The target is PTS fructose transporter subunit IIA from Eubacteriales.

Target sequence: MRYCILVSHGTFAPGLHNALGMMAGAGREDILSTSLLDGMDVDTFRENFTELVKGIAAEDEILLFADIIGGSPLTNAVSVLEEKGLLPHTVAMGGMSLPLVLGAAFADADTPLAQTAEEIMADARDQIKVFDLGGDTEDDI

Starting antibody Fv, with heavy (HC) and light (LC) chains each numbered sequentially: VH: EVQLVESGGGLVQPGGSLRLSCAASGFTYRSDIAHWVRQAPGKGLEWVASIYTRSGSTSYADSVKGRFTISADTSKNTAYLQMNSLRAEDTAVYYCARRYTYLMEYWGQGTLVTVSS VL: DIQMTQSPSSLSASVGDRVTITCRASQSIDVRLAWYQQKPGKAPKLLIYSASILQSGVPSRFSGSRSGTDFTLTISSLQPEDFATYYCQQQYRSPKTFGQGTKVEIK

Folding the sequences together gives this model.
């Protein structure tokens, strides 16, 4: 099974998970999220993340999404996955957005994990652009 | 207004080739996925092929692997289906479907391919 | 390959009837199932994706549900424009197989 796991500072990951549920289906078993909340220590985050991923087996695949590369949610989630032997089938990404996690939610399960990550990141980066308020060019259909 | 227009259908002998096109107009965003779905006369729907238009990643139904090639030209917002070694059982209306932002799905009206001696 | 078994193959109903169509996957597809409506001579129209989410512009009389690998499309009060053929499709992995279709006819 392939899991999409969202982690963040504050309520960003749960908020993004909620938005994703509106568009791709609420209650999807393959979409998980947790937070490093204001005032929460790292050990509590690690315990919550460990509980979140307790049902994931070594043969399962993980797309891990974080708010910021190098932030505590990402680095501690990766550390827990390593301790559980789950890291060989994991791709971790930062700078998550709704377009990025939508791409993950609709990805074909047969597309290799690394290729999926490349495809959804490329599509998500294209959504980070100036909206054309009145132009009519061939680049905007 | 969003429109998808398939073209390239027609009558062809077994073993022949055709190239289908699916041109899009009226979109404010580029398509991220294109599909071909076919329907033989009086029969149900059969998925044929898909392409992620940015990466070029493709997938095919077993019935067409090795004979059909899906492709896309993002500069023209057009998807293609190259059909080689055509057989009678390939006779169908071929629909193009395009997805935008993973959520918005549009279909063309279909183009008829007839494979007959 | 994932087989999609759709039932019934056809049904007759009257305007105002509640109509139920089922689709069973041969293995788990989570919620990755779509329902399409097709009228004669027309392209399919997406009604429901992710098992239960209505596509924009689809009337609320359409609903979808899931129990394990069993999926249901329900039309709560059939309207004249709902006489069509309905297909399920799994969108979990390739090949993205369709069910064989259910024709809904006027009684």
């Amino acid at each position: 099974m392939r899991y999409c796991i969202l982690v963040s500072h504050g309520t960003f990951a749960p908020g993004l998970h909620n938005a994703l549920g509106m568009m791709a289906g609420a209650g999807r078993e393959d979409i998980l999220s947790t937070s490093l909340l204001d005032g929460m220590d790292v050990d509590t985050f690690r315990e919550n993340f460990t509980e979140l991923v307790k049902g994931i087996a070594a043969e399962d695949e993980i797309l891990l999404f974080a708010d910021i590369i190098g932030g505590s949610p990402l680095t501690n989630a990766v550390s827990v996955l390593e301790e559980k032997g789950l890291l060989p089938h994991t791709v971790a990404m930062g700078g998550m957005s709704l377009p990025l996690v939508l791409g993950a939610a609709f990805a074909d399960a047969d597309t290799p994990l690394a290729q999926t990550a490349e495809e959804i990141m490329a599509d998500a980066r294209d959504q980070i652009k100036v909206f054309d308020l009145g132009g009519d060019t061939e680049d905007d259909i | 207004e969003v429109q998808l227009v398939e073209s390239g259908g027609g009558l062809v002998q077994p073993g022949g080739s055709l190239r289908l096109s699916c041109a899009a107009s009226g979109f404010t965003y580029r398509s991220d996925i294109a599909h071909w779905v076919r329907q033989a006369p009086g029969k149900g729907l059969e998925w044929v092929a898909s392409i992620y238009t940015r990466s070029g990643s493709t997938s095919y139904a077993d019935s067409v692997k090795g004979r059909f090639t899906i492709s896309a030209d993002t500069s023209k917002n057009t998807a293609y289906l190259q059909m080689n070694s055509l057989r009678a059982e390939d006779t169908a209306v071929y629909y193009c479907a395009r997805r935008y932002t993973y959520l918005m799905e549009y279909w063309g009206q279909g183009t008829l391919v007839t494979v007959s001696s | 390959d994932i087989q999609m078994t759709q039932s019934p193959s056809s049904l007759s109903a009257s305007v105002g009837d509640r109509v139920t169509i089922t689709c069973r996957a041969s293995q788990s597809i989570d919620v990755r199932l779509a329902w399409y409506q097709q009228k004669p001579g027309k392209a399919p129209k997406l009604l429901i994706y992710s098992a239960s989410i209505l596509q924009s512009g689809v009337p609320s009389r359409f609903s979808g549900s899931r129990s394990g690998t069993d999926f249901t499309l329900t039309i709560s009060s059939l309207q004249p424009e709902d006489f069509a053929t309905y297909y399920c499709q799994q969108q979990y992995r390739s090949p993205k197989t369709f069910g064989q279709g259910t024709k809904v006819e006027i009684k």

All structures and binding effects here are model predictions, so experiments might show something different.

## Design 1: LC D30R + R93K

The starting Fv is our template. Its LC D30 lies near the like charges of target E29 and D30, while LC R93 forms a salt bridge with target D110. Is binding lost with these edits?

Result: No, predicted binding is preserved, and the template stays. LC R30 pairs with target E29, but LC K93 only rests against D110, so one salt bridge may simply replace another.

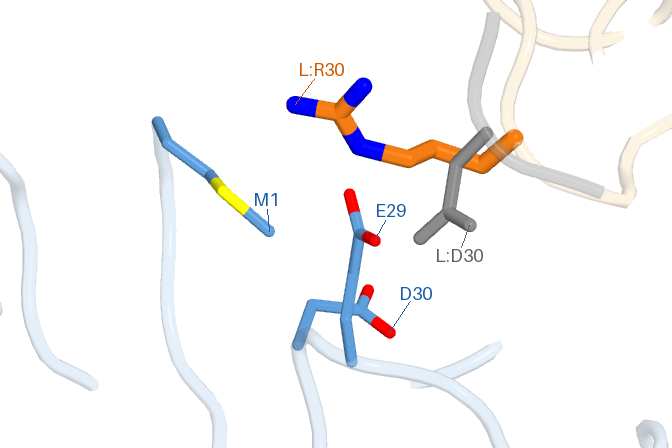
LC D30R, old side chain gray and new orange, with target M1, E29 and D30 in blue. In every panel, a dashed line is a polar contact in that particular model; the text follows the consensus of the predictions, so the two can differ.

## Design 2: LC V31W + R32L

In CDR-L1, V31 touches target R28, while R32 lies against target F106 and hydrogen-bonds to the backbone of F106 and A107. Is this change neutral for binding?

Result: No, it is predicted to be detrimental and is dropped. Both new side chains keep their packing partners, but leucine cannot supply arginine's hydrogen bonds. That may explain the decline, though tryptophan could contribute.

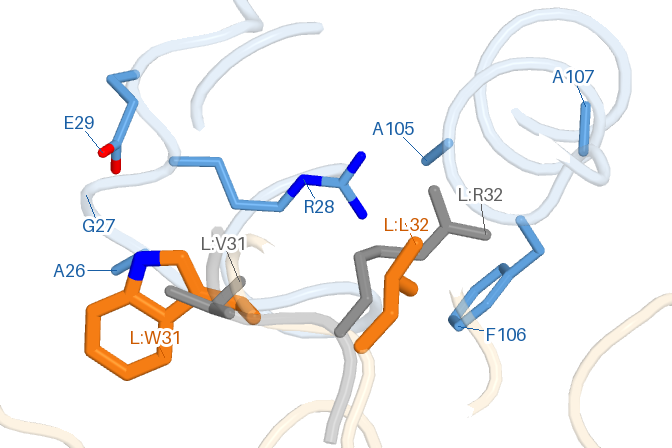
LC V31W + R32L with target R28, F106, A107 and their neighbours.

## Design 3: HC R30L + LC I53R

HC R30 has no lasting target contact. LC I53, in CDR-L2, covers target M23, A24 and G25. Which label fits: beneficial, detrimental or neutral?

Result: Neutral, as modelled, so the template stands. LC R53 packs against target M22 and G25 and hydrogen-bonds to the M22 backbone, apparently an even trade.

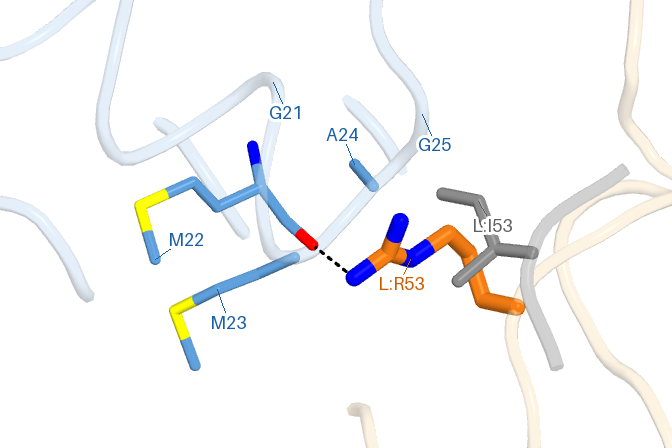
LC I53R beside target G21 through G25.

## Design 4: HC F27I + LC K96H

HC F27 has no regular partner, whereas LC K96, in CDR-L3, forms a salt bridge with target D108. How would you summarise the consequence for binding?

Result: Predicted binding is unaltered, as is the template. LC H96 hydrogen-bonds to target D108, suggesting that a polar partner can stand in for a charged one.

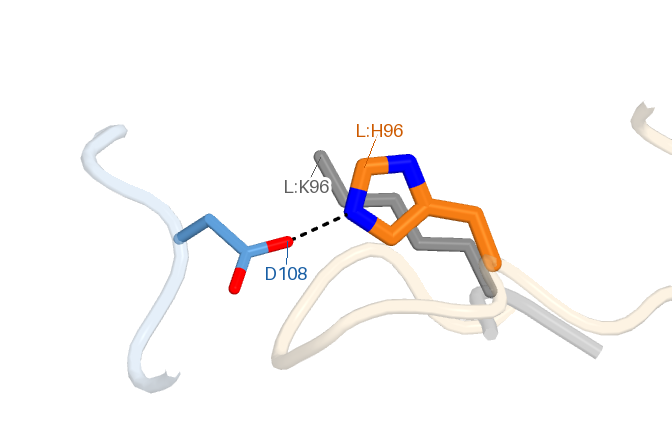
LC K96H with target D108.

## Design 5: HC S55K + Y102N

HC S55 hydrogen-bonds to target E119. HC Y102, in CDR-H3, lies across target L102, G103 and F106 and hydrogen-bonds to D123. Do these edits cost binding?

Result: Yes, predicted binding declines, and neither is kept. Both hydrogen bonds go, and HC N102 reaches only target F106. Asparagine is probably too small for this helical patch, although the edits are not tested separately.

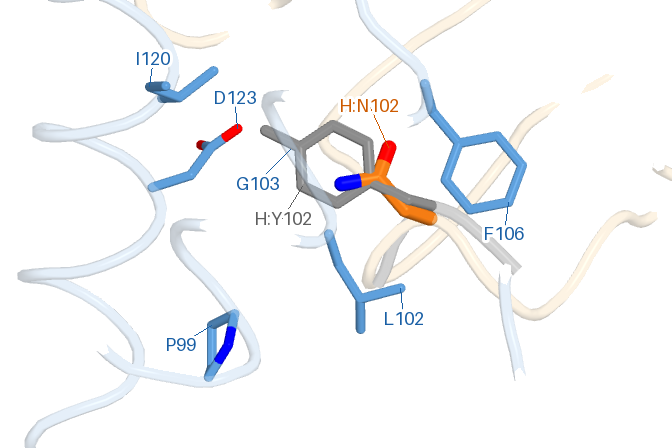
HC Y102N with target residues including L102, G103, F106 and D123.

## Design 6: HC R54Y + LC R93S

HC R54, in CDR-H2, forms salt bridges with target D123 and D126, as LC R93 does with target D110. Is removing both charges neutral?

Result: Yes, the prediction is neutral, and the template remains. HC Y54 packs against both of its target aspartates and hydrogen-bonds to them, which may compensate. LC S93 still touches target D110.

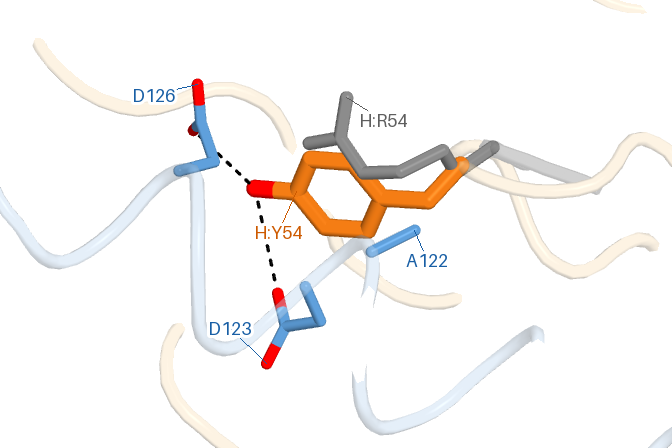
HC R54Y with target A122, D123 and D126.

## Design 7: HC R54P + T101L

HC R54 again starts paired with target D123 and D126, while HC T101 only grazes target L102. Is this beneficial, detrimental or neutral?

Result: Neutral in the model, with no change of template. Proline nearly loses contact, but the pose shifts and HC L101 meets target Q127 and I141, perhaps offsetting the lost salt bridges.

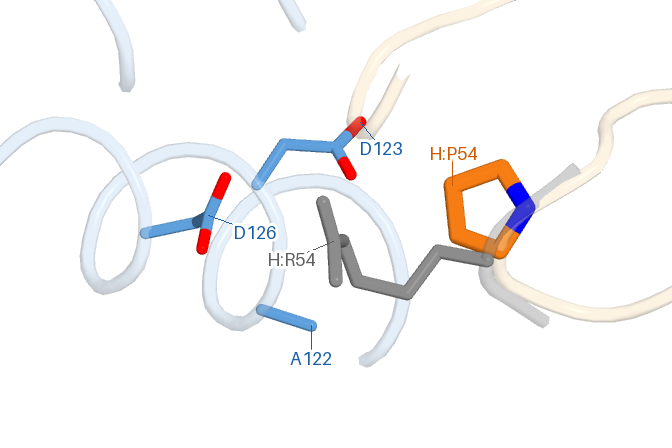
HC R54P with target A122, D123 and D126.

## Design 8: HC Y52W + LC S50E

HC Y52 leans on target E119 and hydrogen-bonds to the D108 backbone. LC S50 bonds to the backbone of target A24. What is the consequence for binding?

Result: Predicted binding is greatly reduced, and both edits are discarded. LC E50 gains a salt bridge to target R28, but both backbone bonds disappear, as does one from LC R32 to target A107. Those losses plausibly outweigh the new charge pair.

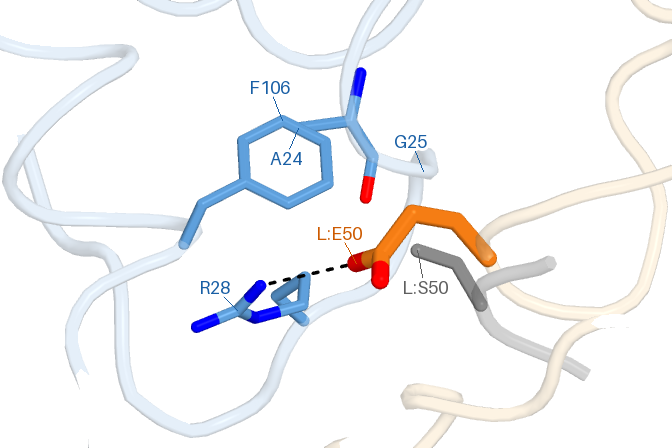
LC S50E with target A24, G25, R28 and F106.

## Design 9: HC I33R + LC D30S

HC I33, in CDR-H1, makes no consistent contact, and LC D30 sits near acidic target E29 and D30. Is binding lost here?

Result: No, predicted binding improves, and this becomes the template. HC R33 forms a salt bridge with target D123, which also gains a hydrogen bond from HC Y52. LC S30 removes a likely repulsion. Either edit, or both, could help against this acidic surface.

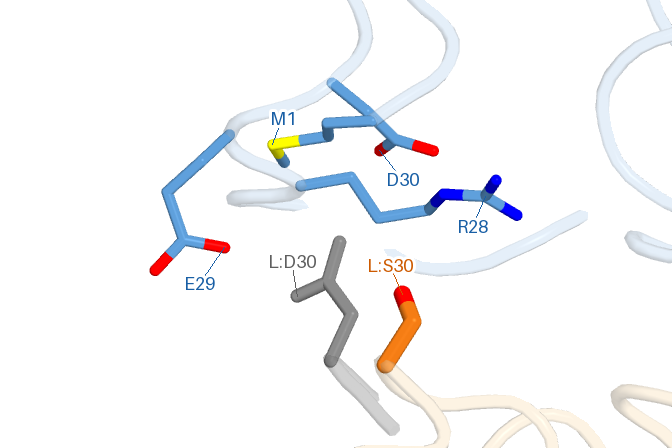
LC D30S with target M1, R28, E29 and D30.

## Design 10: LC Y49L + Q91I

Framework residue LC Y49 touches target F106 and hydrogen-bonds to the M23 backbone. LC Q91 just brushes target D108. Is this pair neutral for binding?

Result: Yes, neutral as computed, so it is not carried forward. Both new side chains meet target F106, and that nonpolar contact may balance the missing hydrogen bond.

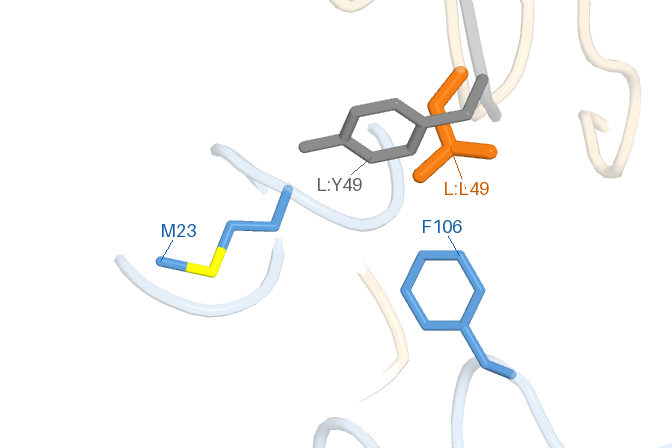
LC Y49L with target M23 and F106.

## Design 11: HC Y52W + L103R

HC Y52 now hydrogen-bonds to target D123 and the E119 backbone. HC L103 contacts target M23, F106 and I141. Would you choose beneficial, detrimental or neutral?

Result: Detrimental, by prediction, and the template holds. Tryptophan keeps the packing but loses both bonds, while arginine leaves target M23 and F106. A charge probably suits that greasy patch poorly. HC Y52W also features in Design 8's decline, but is never tested alone.

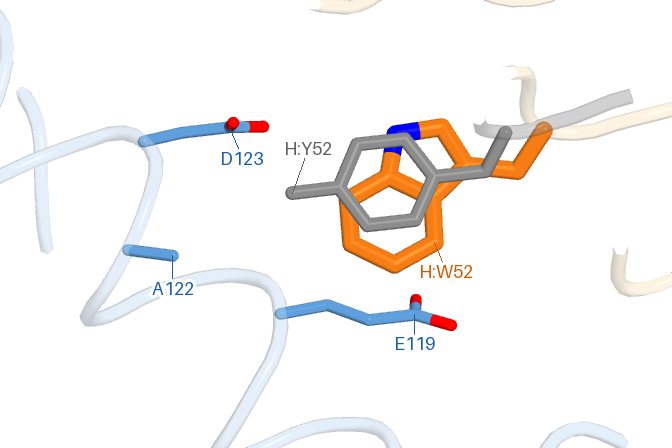
HC Y52W with target E119, A122 and D123.

## Design 12: LC V31I + Y92F

LC V31 touches target R28. LC Y92 rests on target A109, their backbones hydrogen-bonded. What happens to binding?

Result: Modelled binding is unaltered, and we keep the template. LC I31 adds contact with target G25. LC F92 retains both interactions with target A109, presumably because neither needs the hydroxyl.

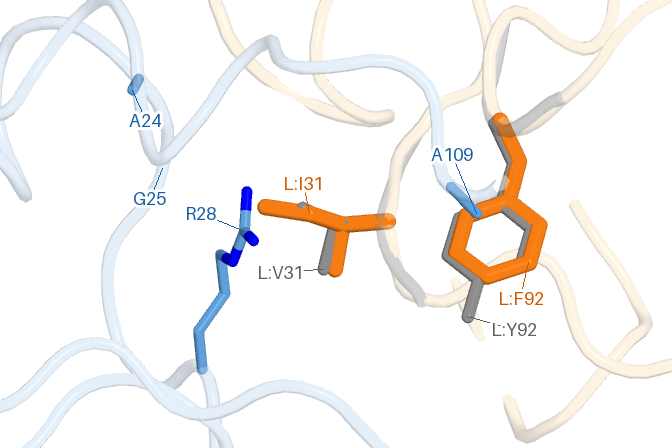
LC V31I + Y92F with target A24, G25, R28 and A109.

## Design 13: LC Y49N + P95V

LC Y49 contacts target F106 and the M23 backbone, while LC P95, in CDR-L3, has no stable partner. Does binding suffer?

Result: No, it is predicted to improve, and both edits join the template. LC N49 keeps only target F106. LC V95 makes no lasting contact, but neighbouring S94 gains packing with target D108 and a hydrogen bond to D110. Replacing proline may let the loop settle differently, though the contacts do not establish which edit helps.

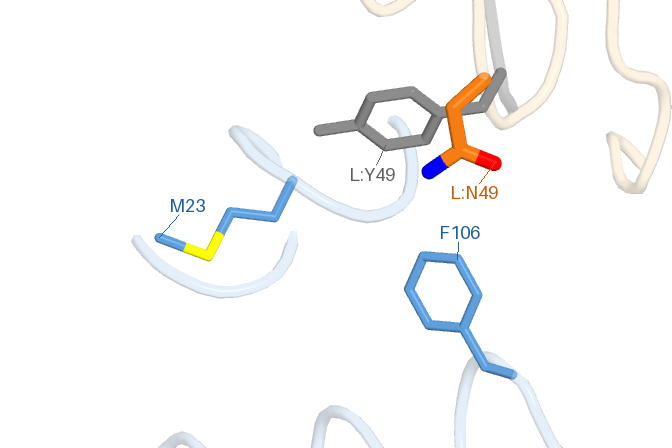
LC Y49N with target M23 and F106.

## Design 14: HC G26R + LC S94A

HC G26 skims target T137 and D139. LC S94 touches target D108 and bonds to D110 through both side chain and backbone. Is this a neutral change?

Result: Yes, it is expected to be neutral, and the template is retained. HC R26 stays peripheral, and LC A94 keeps only the backbone bond, suggesting that the serine hydroxyl is dispensable.

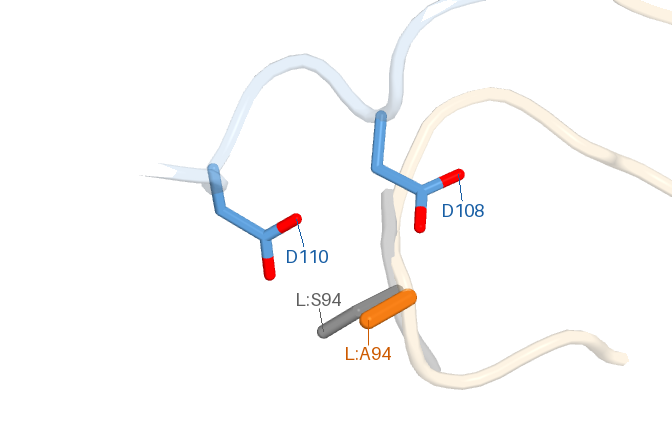
LC S94A with target D108 and D110.

## Design 15: HC T28M + Y106I

Neither T28 in CDR-H1 nor Y106 in CDR-H3 consistently touches the target. Beneficial, detrimental or neutral?

Result: Neutral in the prediction, and neither edit is adopted. The new residues also make no lasting contact, which probably explains the outcome.

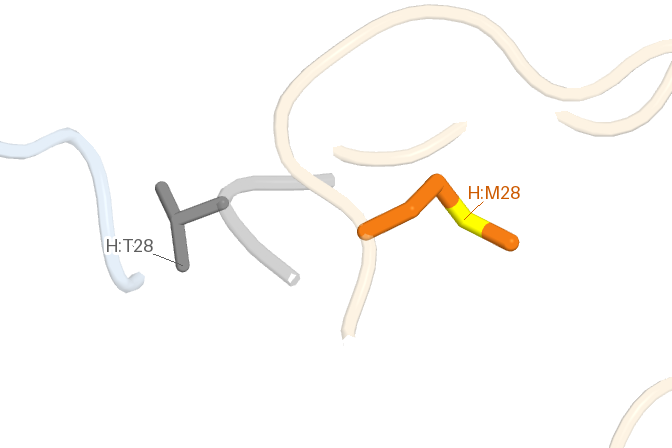
HC T28M, with the old binder laid onto the new pose and no target residue close enough to draw.

## What the target wants

The best overall is Design 13, carrying HC I33R + LC D30S + LC Y49N + LC P95V, with predicted binding far better than the start.

Its sequence: VH: EVQLVESGGGLVQPGGSLRLSCAASGFTYRSDRAHWVRQAPGKGLEWVASIYTRSGSTSYADSVKGRFTISADTSKNTAYLQMNSLRAEDTAVYYCARRYTYLMEYWGQGTLVTVSS VL: DIQMTQSPSSLSASVGDRVTITCRASQSISVRLAWYQQKPGKAPKLLINSASILQSGVPSRFSGSRSGTDFTLTISSLQPEDFATYYCQQQYRSVKTFGQGTKVEIK

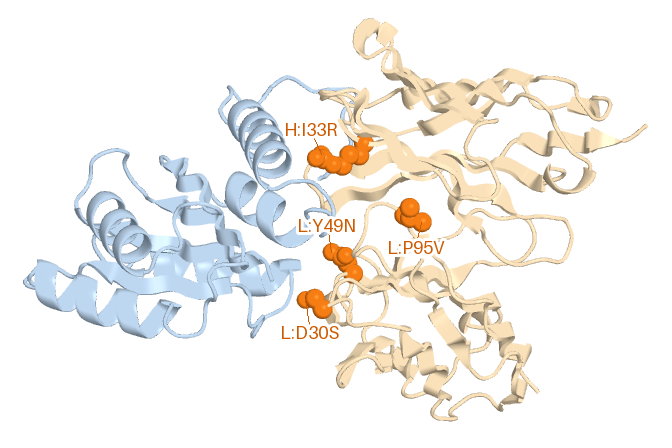
The final complex, target pale blue and binder pale orange, with side chains changed from the start as orange spheres.

The predictions favor positive charges and hydrogen-bond donors facing the acidic helix at target E119, D123 and D126. HC R33, Y52 and R54 supply these, though position 54 tolerates change. Around target M23, L102 and F106, they favor substantial aromatic or aliphatic side chains, as at HC Y102 and L103.

On the light chain, they favor R32 reaching the target F106 backbone, a non-acidic residue at 30, and N49 together with V95. Target D108 to D110 is held by the backbone of LC 92 and 94 and a charged or polar side chain at LC 96.

The combinations to avoid in these models give up several hydrogen bonds or strip nonpolar packing, as in the designs containing LC R32L, HC Y102N, HC Y52W, LC S50E or HC L103R. Because every edit comes in a pair, each single-position preference remains an inference.